Designing a nanobody against a bacterial single-stranded DNA-binding protein

The surface covered by this nanobody is made up of a short helix and neighbouring strands and loops on the SSB domain of single-stranded DNA-binding protein from Bordetella bronchiseptica.

Target sequence: VNKVILVGNLGRDPEVRYSPDGAAICNVSIATTSQWKDKASGERREETEWHRVVMYNRLAEIAGEYLKKGRSVYIEGRLKTRKWQDKDTGADRYSTEIVADQMQMLG

Starting nanobody: QLQLVESGGGLVQAGGSLRLSCTASGSADKMGWFRQGPGKEREFVAVIYRSGRTTYYVDSVKGRFTISRDNAKNTLYLQMNSLKSEDTAVYYCAAMNYYGNDLSTYWGKGTRVTVSS

This is the structural model for those sequences.
């Protein structure tokens, strides 16, 4: 099973682009924050993870029109890793993205 | 079913301007311009949503091209300024509607733009 569920906030406005056949592609960056208490020190700790989420077609259209930086969202999707080449160095790079199947605006 | 007719193409000198128009037989959720240069695949140029406020452009035309629409006339426009030779292409009007999860795209016949140096 390849399933991801996120609840988080947009780090910036969505980026929308279009394929040659007119299909919409929307990229967003979603922050999730974990908080816990350090057992050794007793201090509260916080860690933020950034997730690359891509949406296609109708979902991308809705995202591009209605999502803004800071908005809280629910995302369901799957992980996908793609290879790309760093144009400055020529080195192979890998990016793991979440391909969304569902998105719901919260709050 | 949706019919689209482009106009406004022609020959223009580099640095010049053209305004393309496209009249649709009905309304669309979003409308856009695409282009196909000699020996190239069709590429996205610009899109505008039904509201008229949300627009997106390919990077190579940002700051030079402006998309707009008149919903009362079902007409789409593309103002092209500071034209370059690489803008030479057949420009296609597109209307895009969603039916459930499926995108339906309707294409015009195209209008030719030639930019001479």
């Amino acid at each position: 099973v390849n399933k991801v569920i996120l609840v988080g906030n947009l780090g910036r406005d969505p980026e929308v682009r279009y394929s040659p056949d007119g299909a919409a592609i929307c990229n967003v960056s979603i922050a999730t924050t974990s908080q816990w208490k350090d057992k050794a020190s007793g201090e509260r700790r916080e860690e933020t993870e950034w997730h690359r989420v891509v949406m296609y077609n109708r979902l991308a259209e809705i995202a591009g029109e209605y999502l803004k930086k800071g908005r809280s969202v629910y995302i369901e999707g799957r992980l996908k890793t793609r290879k790309w080449q760093d144009k400055d160095t020529g080195a192979d790079r890998y990016s793991t993205e979440i391909v969304a199947d569902q998105m719901q605006m919260l709050g | 079913q949706l019919q689209l007719v482009e106009s406004g193409g022609g020959l223009v000198q580099a640095g010049g301007s053209l305004r393309l128009s496209c009249t649709a037989s009905g309304s669309a959720d979003k409308m856009g311009w695409f282009r196909q240069g000699p020996g190239k695949e069709r590429e996205f140029v610009a899109v505008i949503y039904r509201s008229g406020r949300t627009t997106y452009y390919v990077d190579s035309v940002k700051g030079r091209f402006t998309i707009s629409r008149d919903n009362a006339k079902n007409t789409l426009y593309l103002q092209m300024n500071s034209l370059k030779s690489e803008d030479t292409a057949v420009y296609y009007c597109a209307a895009m509607n969603y039916y459930g999860n499926d995108l339906s795209t309707y294409w015009g016949k195209g209008t030719r733009v030639t930019v001479s140096s």

All structures and binding effects here come from a computer model's assessment of the interface, not from measurement. Residues are numbered sequentially along each chain, without an antibody numbering scheme.

The starting nanobody is the first running best, and it has no reliable placement on the target. The first design applies p.Ala28Ser to an alanine whose contacts are therefore unknown. The change is predicted to be neutral and is not kept. The placement remains uncertain with the added hydroxyl.

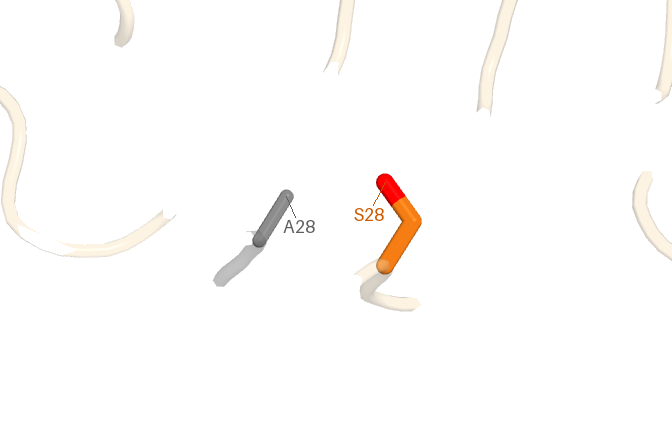
Binder change p.Ala28Ser, with no target residue near enough to draw; close-ups show old side chains gray, new ones orange and target residues blue. In every panel, a dashed line is a polar contact in that particular model; the text follows the consensus of the predictions, so the two can differ.

Next, p.Met96Asn exchanges a flexible nonpolar side chain, also without assignable contacts, for a short amide. This is predicted to be deleterious, so Met96 stays. No dependable structure emerges to explain why.

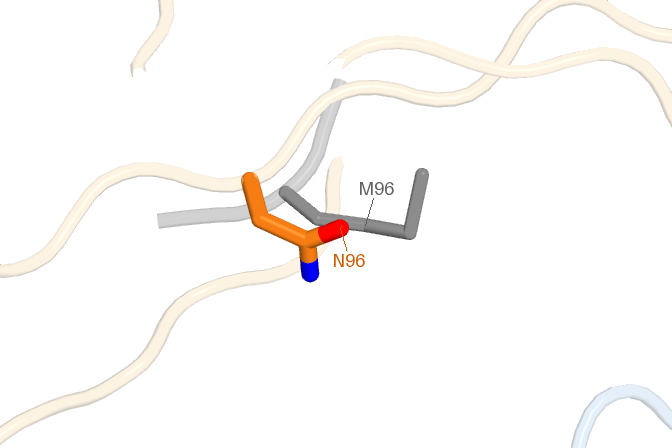
Binder change p.Met96Asn, with the old binder overlaid on the new pose and no target residue close enough to show.

The pair p.Val47Trp/p.Thr105His puts rings in place of two small residues whose partners are unknown. It is predicted to be deleterious and is dropped. The complex is still uncertain, and neither change can be blamed alone.

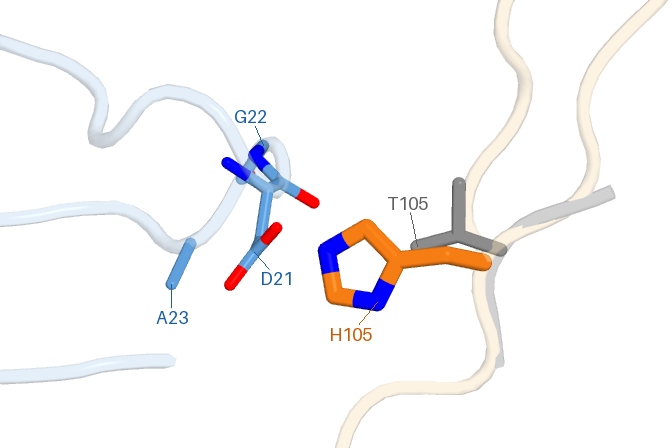
Binder change p.Thr105His beside target Asp21, Gly22 and Ala23.

The same valine is then changed by itself, in p.Val47Phe. This too is predicted to be deleterious, and Val47 remains. Position 47 may have little room for a ring, although no trustworthy pose supports that inference.

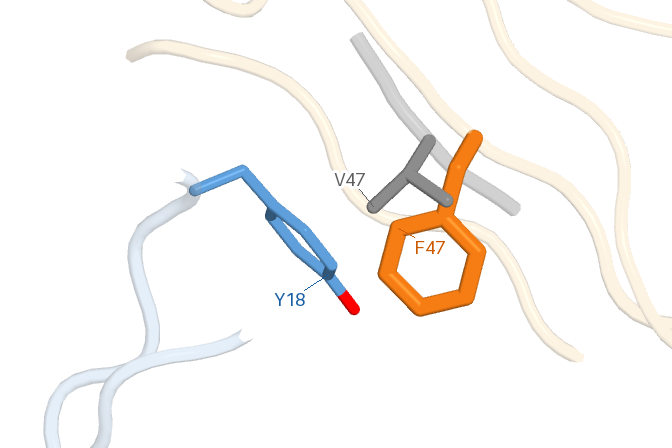
Binder change p.Val47Phe near target Tyr18.

With p.Tyr49Leu, an aromatic residue of undetermined contacts becomes smaller and aliphatic. The change is predicted to be beneficial, and this design becomes the running best. The nanobody now adopts a credible pose, with its Leu49 against Glu65 of the target helix. Leucine plausibly fits along the carbon stem of that glutamate better than tyrosine does.

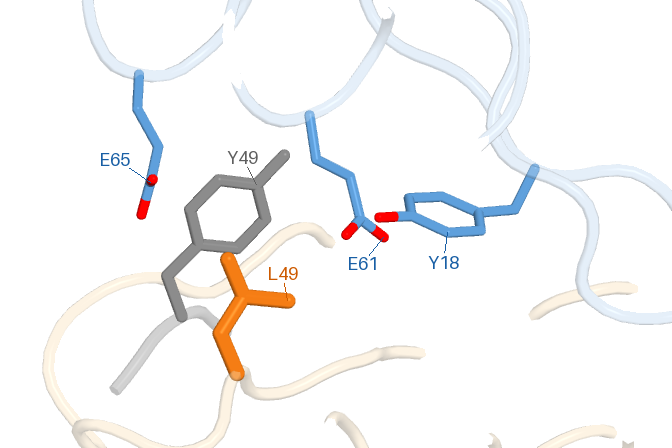
Binder change p.Tyr49Leu with target Tyr18, Glu61 and Glu65.

The next design, p.Leu49Arg, replaces the leucine resting on target Glu65 with a positive side chain. It is predicted to be deleterious, so leucine is retained. Binder Arg49 and Arg53 both form salt bridges with Glu65, and binder Lys30 gains a hydrogen bond to target Tyr18. However, binder Phe34 and Thr54 lose their packing against target Pro20 and Glu65, respectively. The added charge pairs apparently fail to make up for the poorer fit.

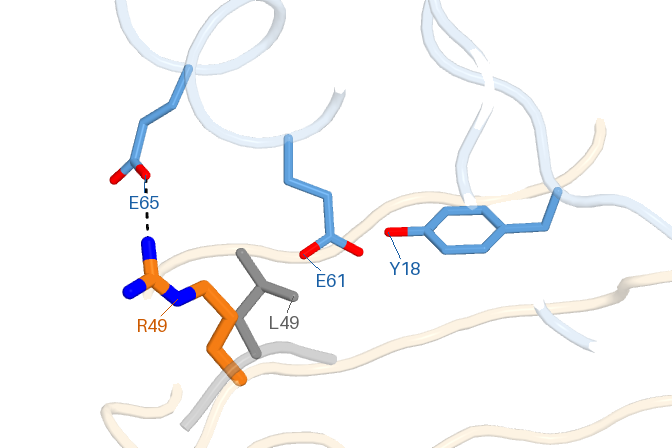
Binder change p.Leu49Arg with target Tyr18, Glu61 and Glu65.

In p.Tyr56Phe/p.Asn101Ile, two polar groups are removed. Binder Tyr56 lies against target Val16 and Tyr18, while binder Asn101 hydrogen-bonds to the backbone of target Tyr56, Arg58 and Leu59 and, through its own backbone, to Asn57. The pair is predicted to be deleterious and is discarded. The pose becomes unreliable, perhaps because isoleucine cannot supply the amide's hydrogen bonds, but this design does not separate the two changes.

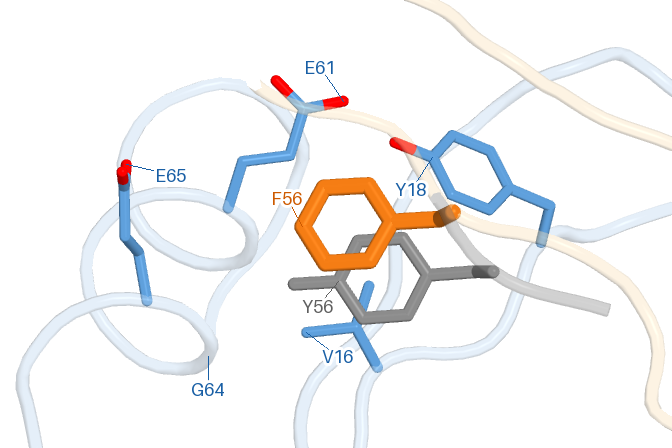
Binder change p.Tyr56Phe among target Val16, Tyr18, Glu61, Gly64 and Glu65.

Binder Thr54 both touches and hydrogen-bonds to target Glu65, and p.Thr54Arg lengthens it and adds charge. The effect is predicted to be neutral, leaving the running best as it is. Arginine still lies against Glu65 but bonds to the backbone of target Gly64, while binder Trp107 loses contact with target Asp21. This looks like a roughly even trade.

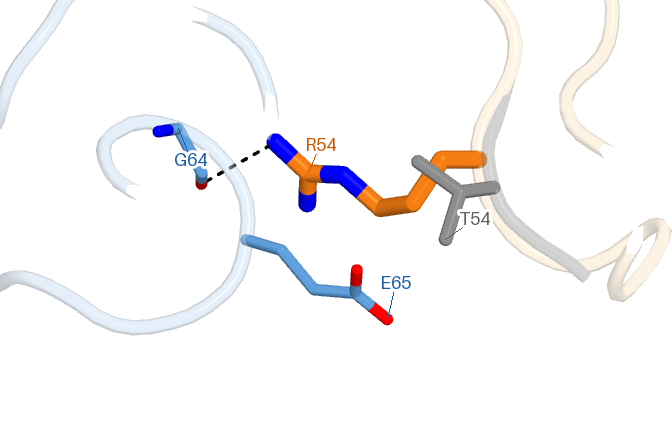
Binder change p.Thr54Arg beside target Gly64 and Glu65.

The design p.Tyr98Asp/p.Thr105Asn alters the nanobody's third binding loop. Its Tyr98 rests on target Asn57, Arg58 and Glu61 and hydrogen-bonds to Glu61, and its Thr105 bonds to the backbone of target Asp21. Together the changes are predicted to be deleterious, and neither is kept. The model can no longer place the nanobody with confidence. Losing the ring and bringing a negative charge near Glu61 is a plausible cause, though Asn105 may contribute.

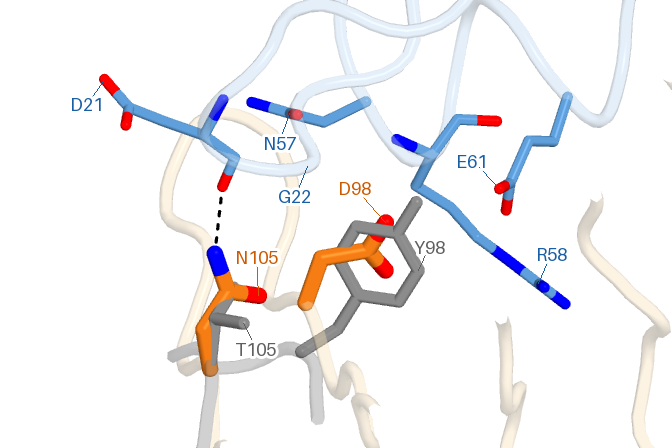
Binder changes p.Tyr98Asp/p.Thr105Asn with target Asp21, Gly22, Asn57, Arg58 and Glu61.

Binder Lys30 contacts target Tyr18 and Glu61, forming a salt bridge with the latter, and p.Lys30Asn makes it shorter and uncharged. This is predicted to be strongly beneficial and is carried forward. Asn30 hydrogen-bonds to Glu61. Binder Phe34 shifts from target Pro20 to Tyr18, and binder Phe44 and Leu103 gain contact with target Arg17 and Ala23, respectively. The shorter side chain probably lets the nanobody settle against the strands while still holding the helix.

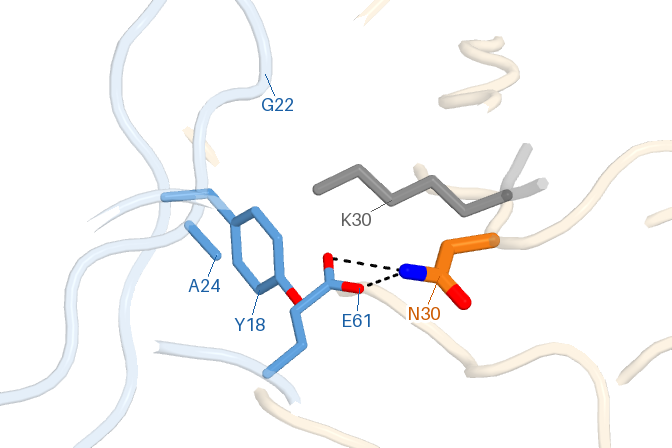
Binder change p.Lys30Asn with target Tyr18, Gly22, Ala24 and Glu61.

Then comes p.Asn101Asp/p.Thr105Asn. In the running best, Asn101 now has no consistent partner, and Thr105 still bonds to the backbone of target Asp21. The combination is predicted to be deleterious and is set aside. Asn105 preserves that bond, and Asp101 finds no steady partner. Binder Gly100 gains a backbone hydrogen bond to target Arg58, but binder Phe34 slips back to target Pro20, and binder Phe44 and Tyr56 leave target Arg17 and Tyr18. Reduced strand packing may account for the result, whichever change causes it.

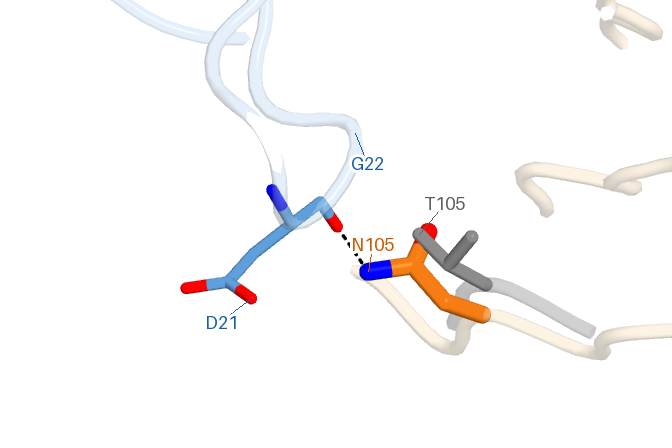
Binder change p.Thr105Asn beside target Asp21 and Gly22.

Now p.Tyr56Phe is made alone, on a binder tyrosine that touches target Val16 and Tyr18 and hydrogen-bonds to the backbone of Gly64. It is predicted to be beneficial and joins the running best. Phe56 packs against all three residues, although binder Asp59 comes near the like-charged target Glu15. This patch seems to suit a plain ring. The result also casts suspicion on p.Asn101Ile in the earlier pair, though the surrounding sequence has since changed.

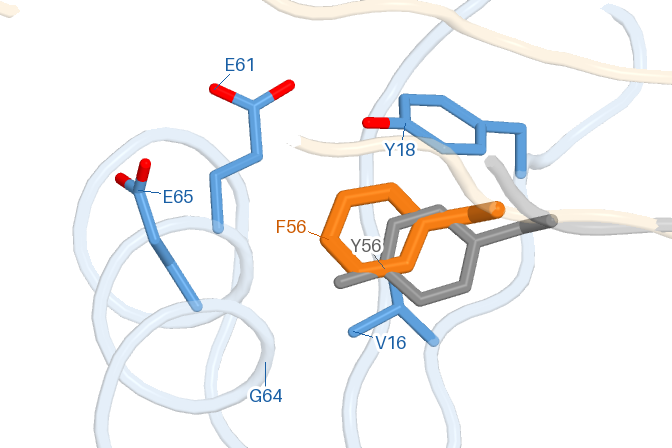
Binder change p.Tyr56Phe with target Val16, Tyr18, Glu61, Gly64 and Glu65.

Binder Leu49 at this stage leans on target Glu61, and p.Leu49Asn substitutes a polar residue of similar size. The change is predicted to be strongly deleterious, so Leu49 stays. Asn49 hydrogen-bonds to target Glu65, but binder Thr54 loses its own bond there, and binder Phe44 and Phe56 part from target Arg17 and Tyr18. New contacts elsewhere, including a salt bridge from binder Lys62 to target Glu15, do not compensate. Taken with tyrosine and arginine, this suggests that position 49 needs both moderate size and nonpolar character.

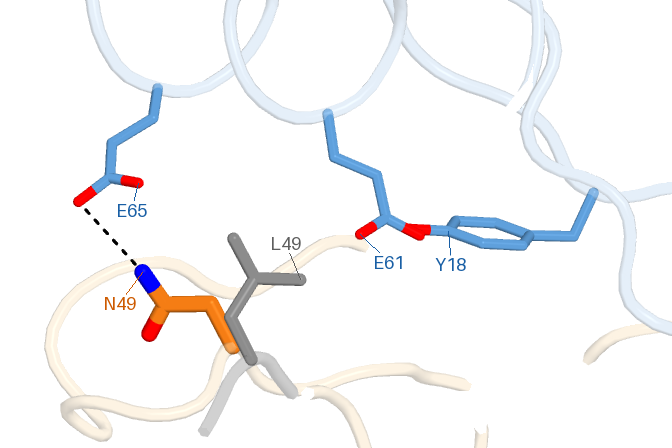
Binder change p.Leu49Asn with target Tyr18, Glu61 and Glu65.

In p.Asn30Ser/p.Tyr99Val, two binder residues shrink: Asn30, which bonds to target Glu61, and Tyr99, which has no persistent contact. The pair is predicted to be beneficial and is kept. Ser30 maintains the bond, and Val99 likewise lacks a steady partner. Binder Met96 moves from target Gly22 to Tyr18, and binder Asn101 regains bonds to the target's Tyr56 backbone and Asn57, while binder Tyr98 loses one to the backbone of target Arg58. The third loop may sit better, but neither change can take sole credit.

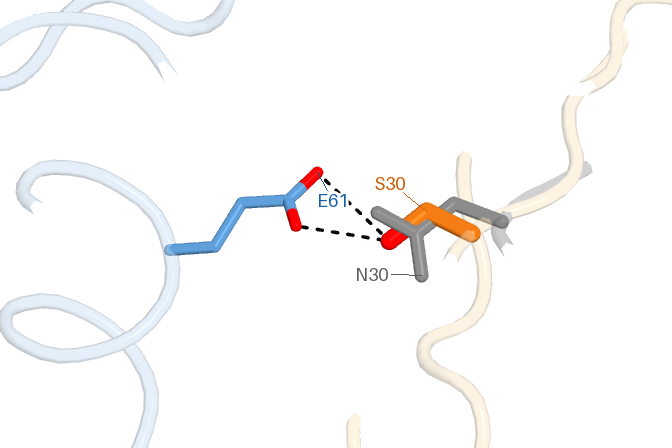
Binder change p.Asn30Ser beside target Glu61.

That design is the overall best. It carries p.Lys30Ser/p.Tyr49Leu/p.Tyr56Phe/p.Tyr99Val, has a confidently modelled interface, and is predicted to bind far better than the starting nanobody.

Final nanobody: QLQLVESGGGLVQAGGSLRLSCTASGSADSMGWFRQGPGKEREFVAVILRSGRTTFYVDSVKGRFTISRDNAKNTLYLQMNSLKSEDTAVYYCAAMNYVGNDLSTYWGKGTRVTVSS

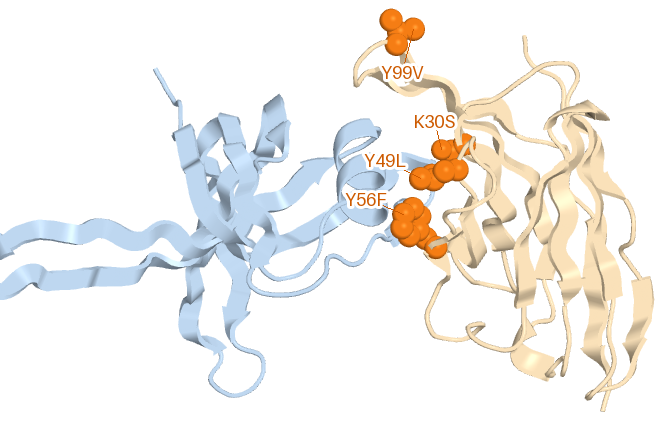
The whole final complex, with the target pale blue, the binder pale orange and side chains that differ from the start as orange spheres.

Against the target helix, the predictions favor a small polar residue at binder position 30 to bond with Glu61, and leucine at 49 to lie across Glu61 and Glu65. Binder Tyr98 also holds the helix, and either threonine or arginine serves at 54. On the strands, they favor a nonpolar surround for target Tyr18, supplied by binder Phe34, Phe44, Val47, Phe56 and Met96. At the edges, binder Asn101 bonds to the target backbone at the start of the helix, while binder Arg42, Thr105 and Trp107 engage the loop around target Asp21.

The predictions disfavor a ring at binder position 47, arginine or asparagine at 49, asparagine at 96, and the paired changes that replace Tyr98 or Asn101. Although the helix presents two glutamates, none of the positive side chains compared at positions 30, 49 and 54 comes out ahead. The model prefers compact, uncharged residues there that preserve packing on the neighbouring strands.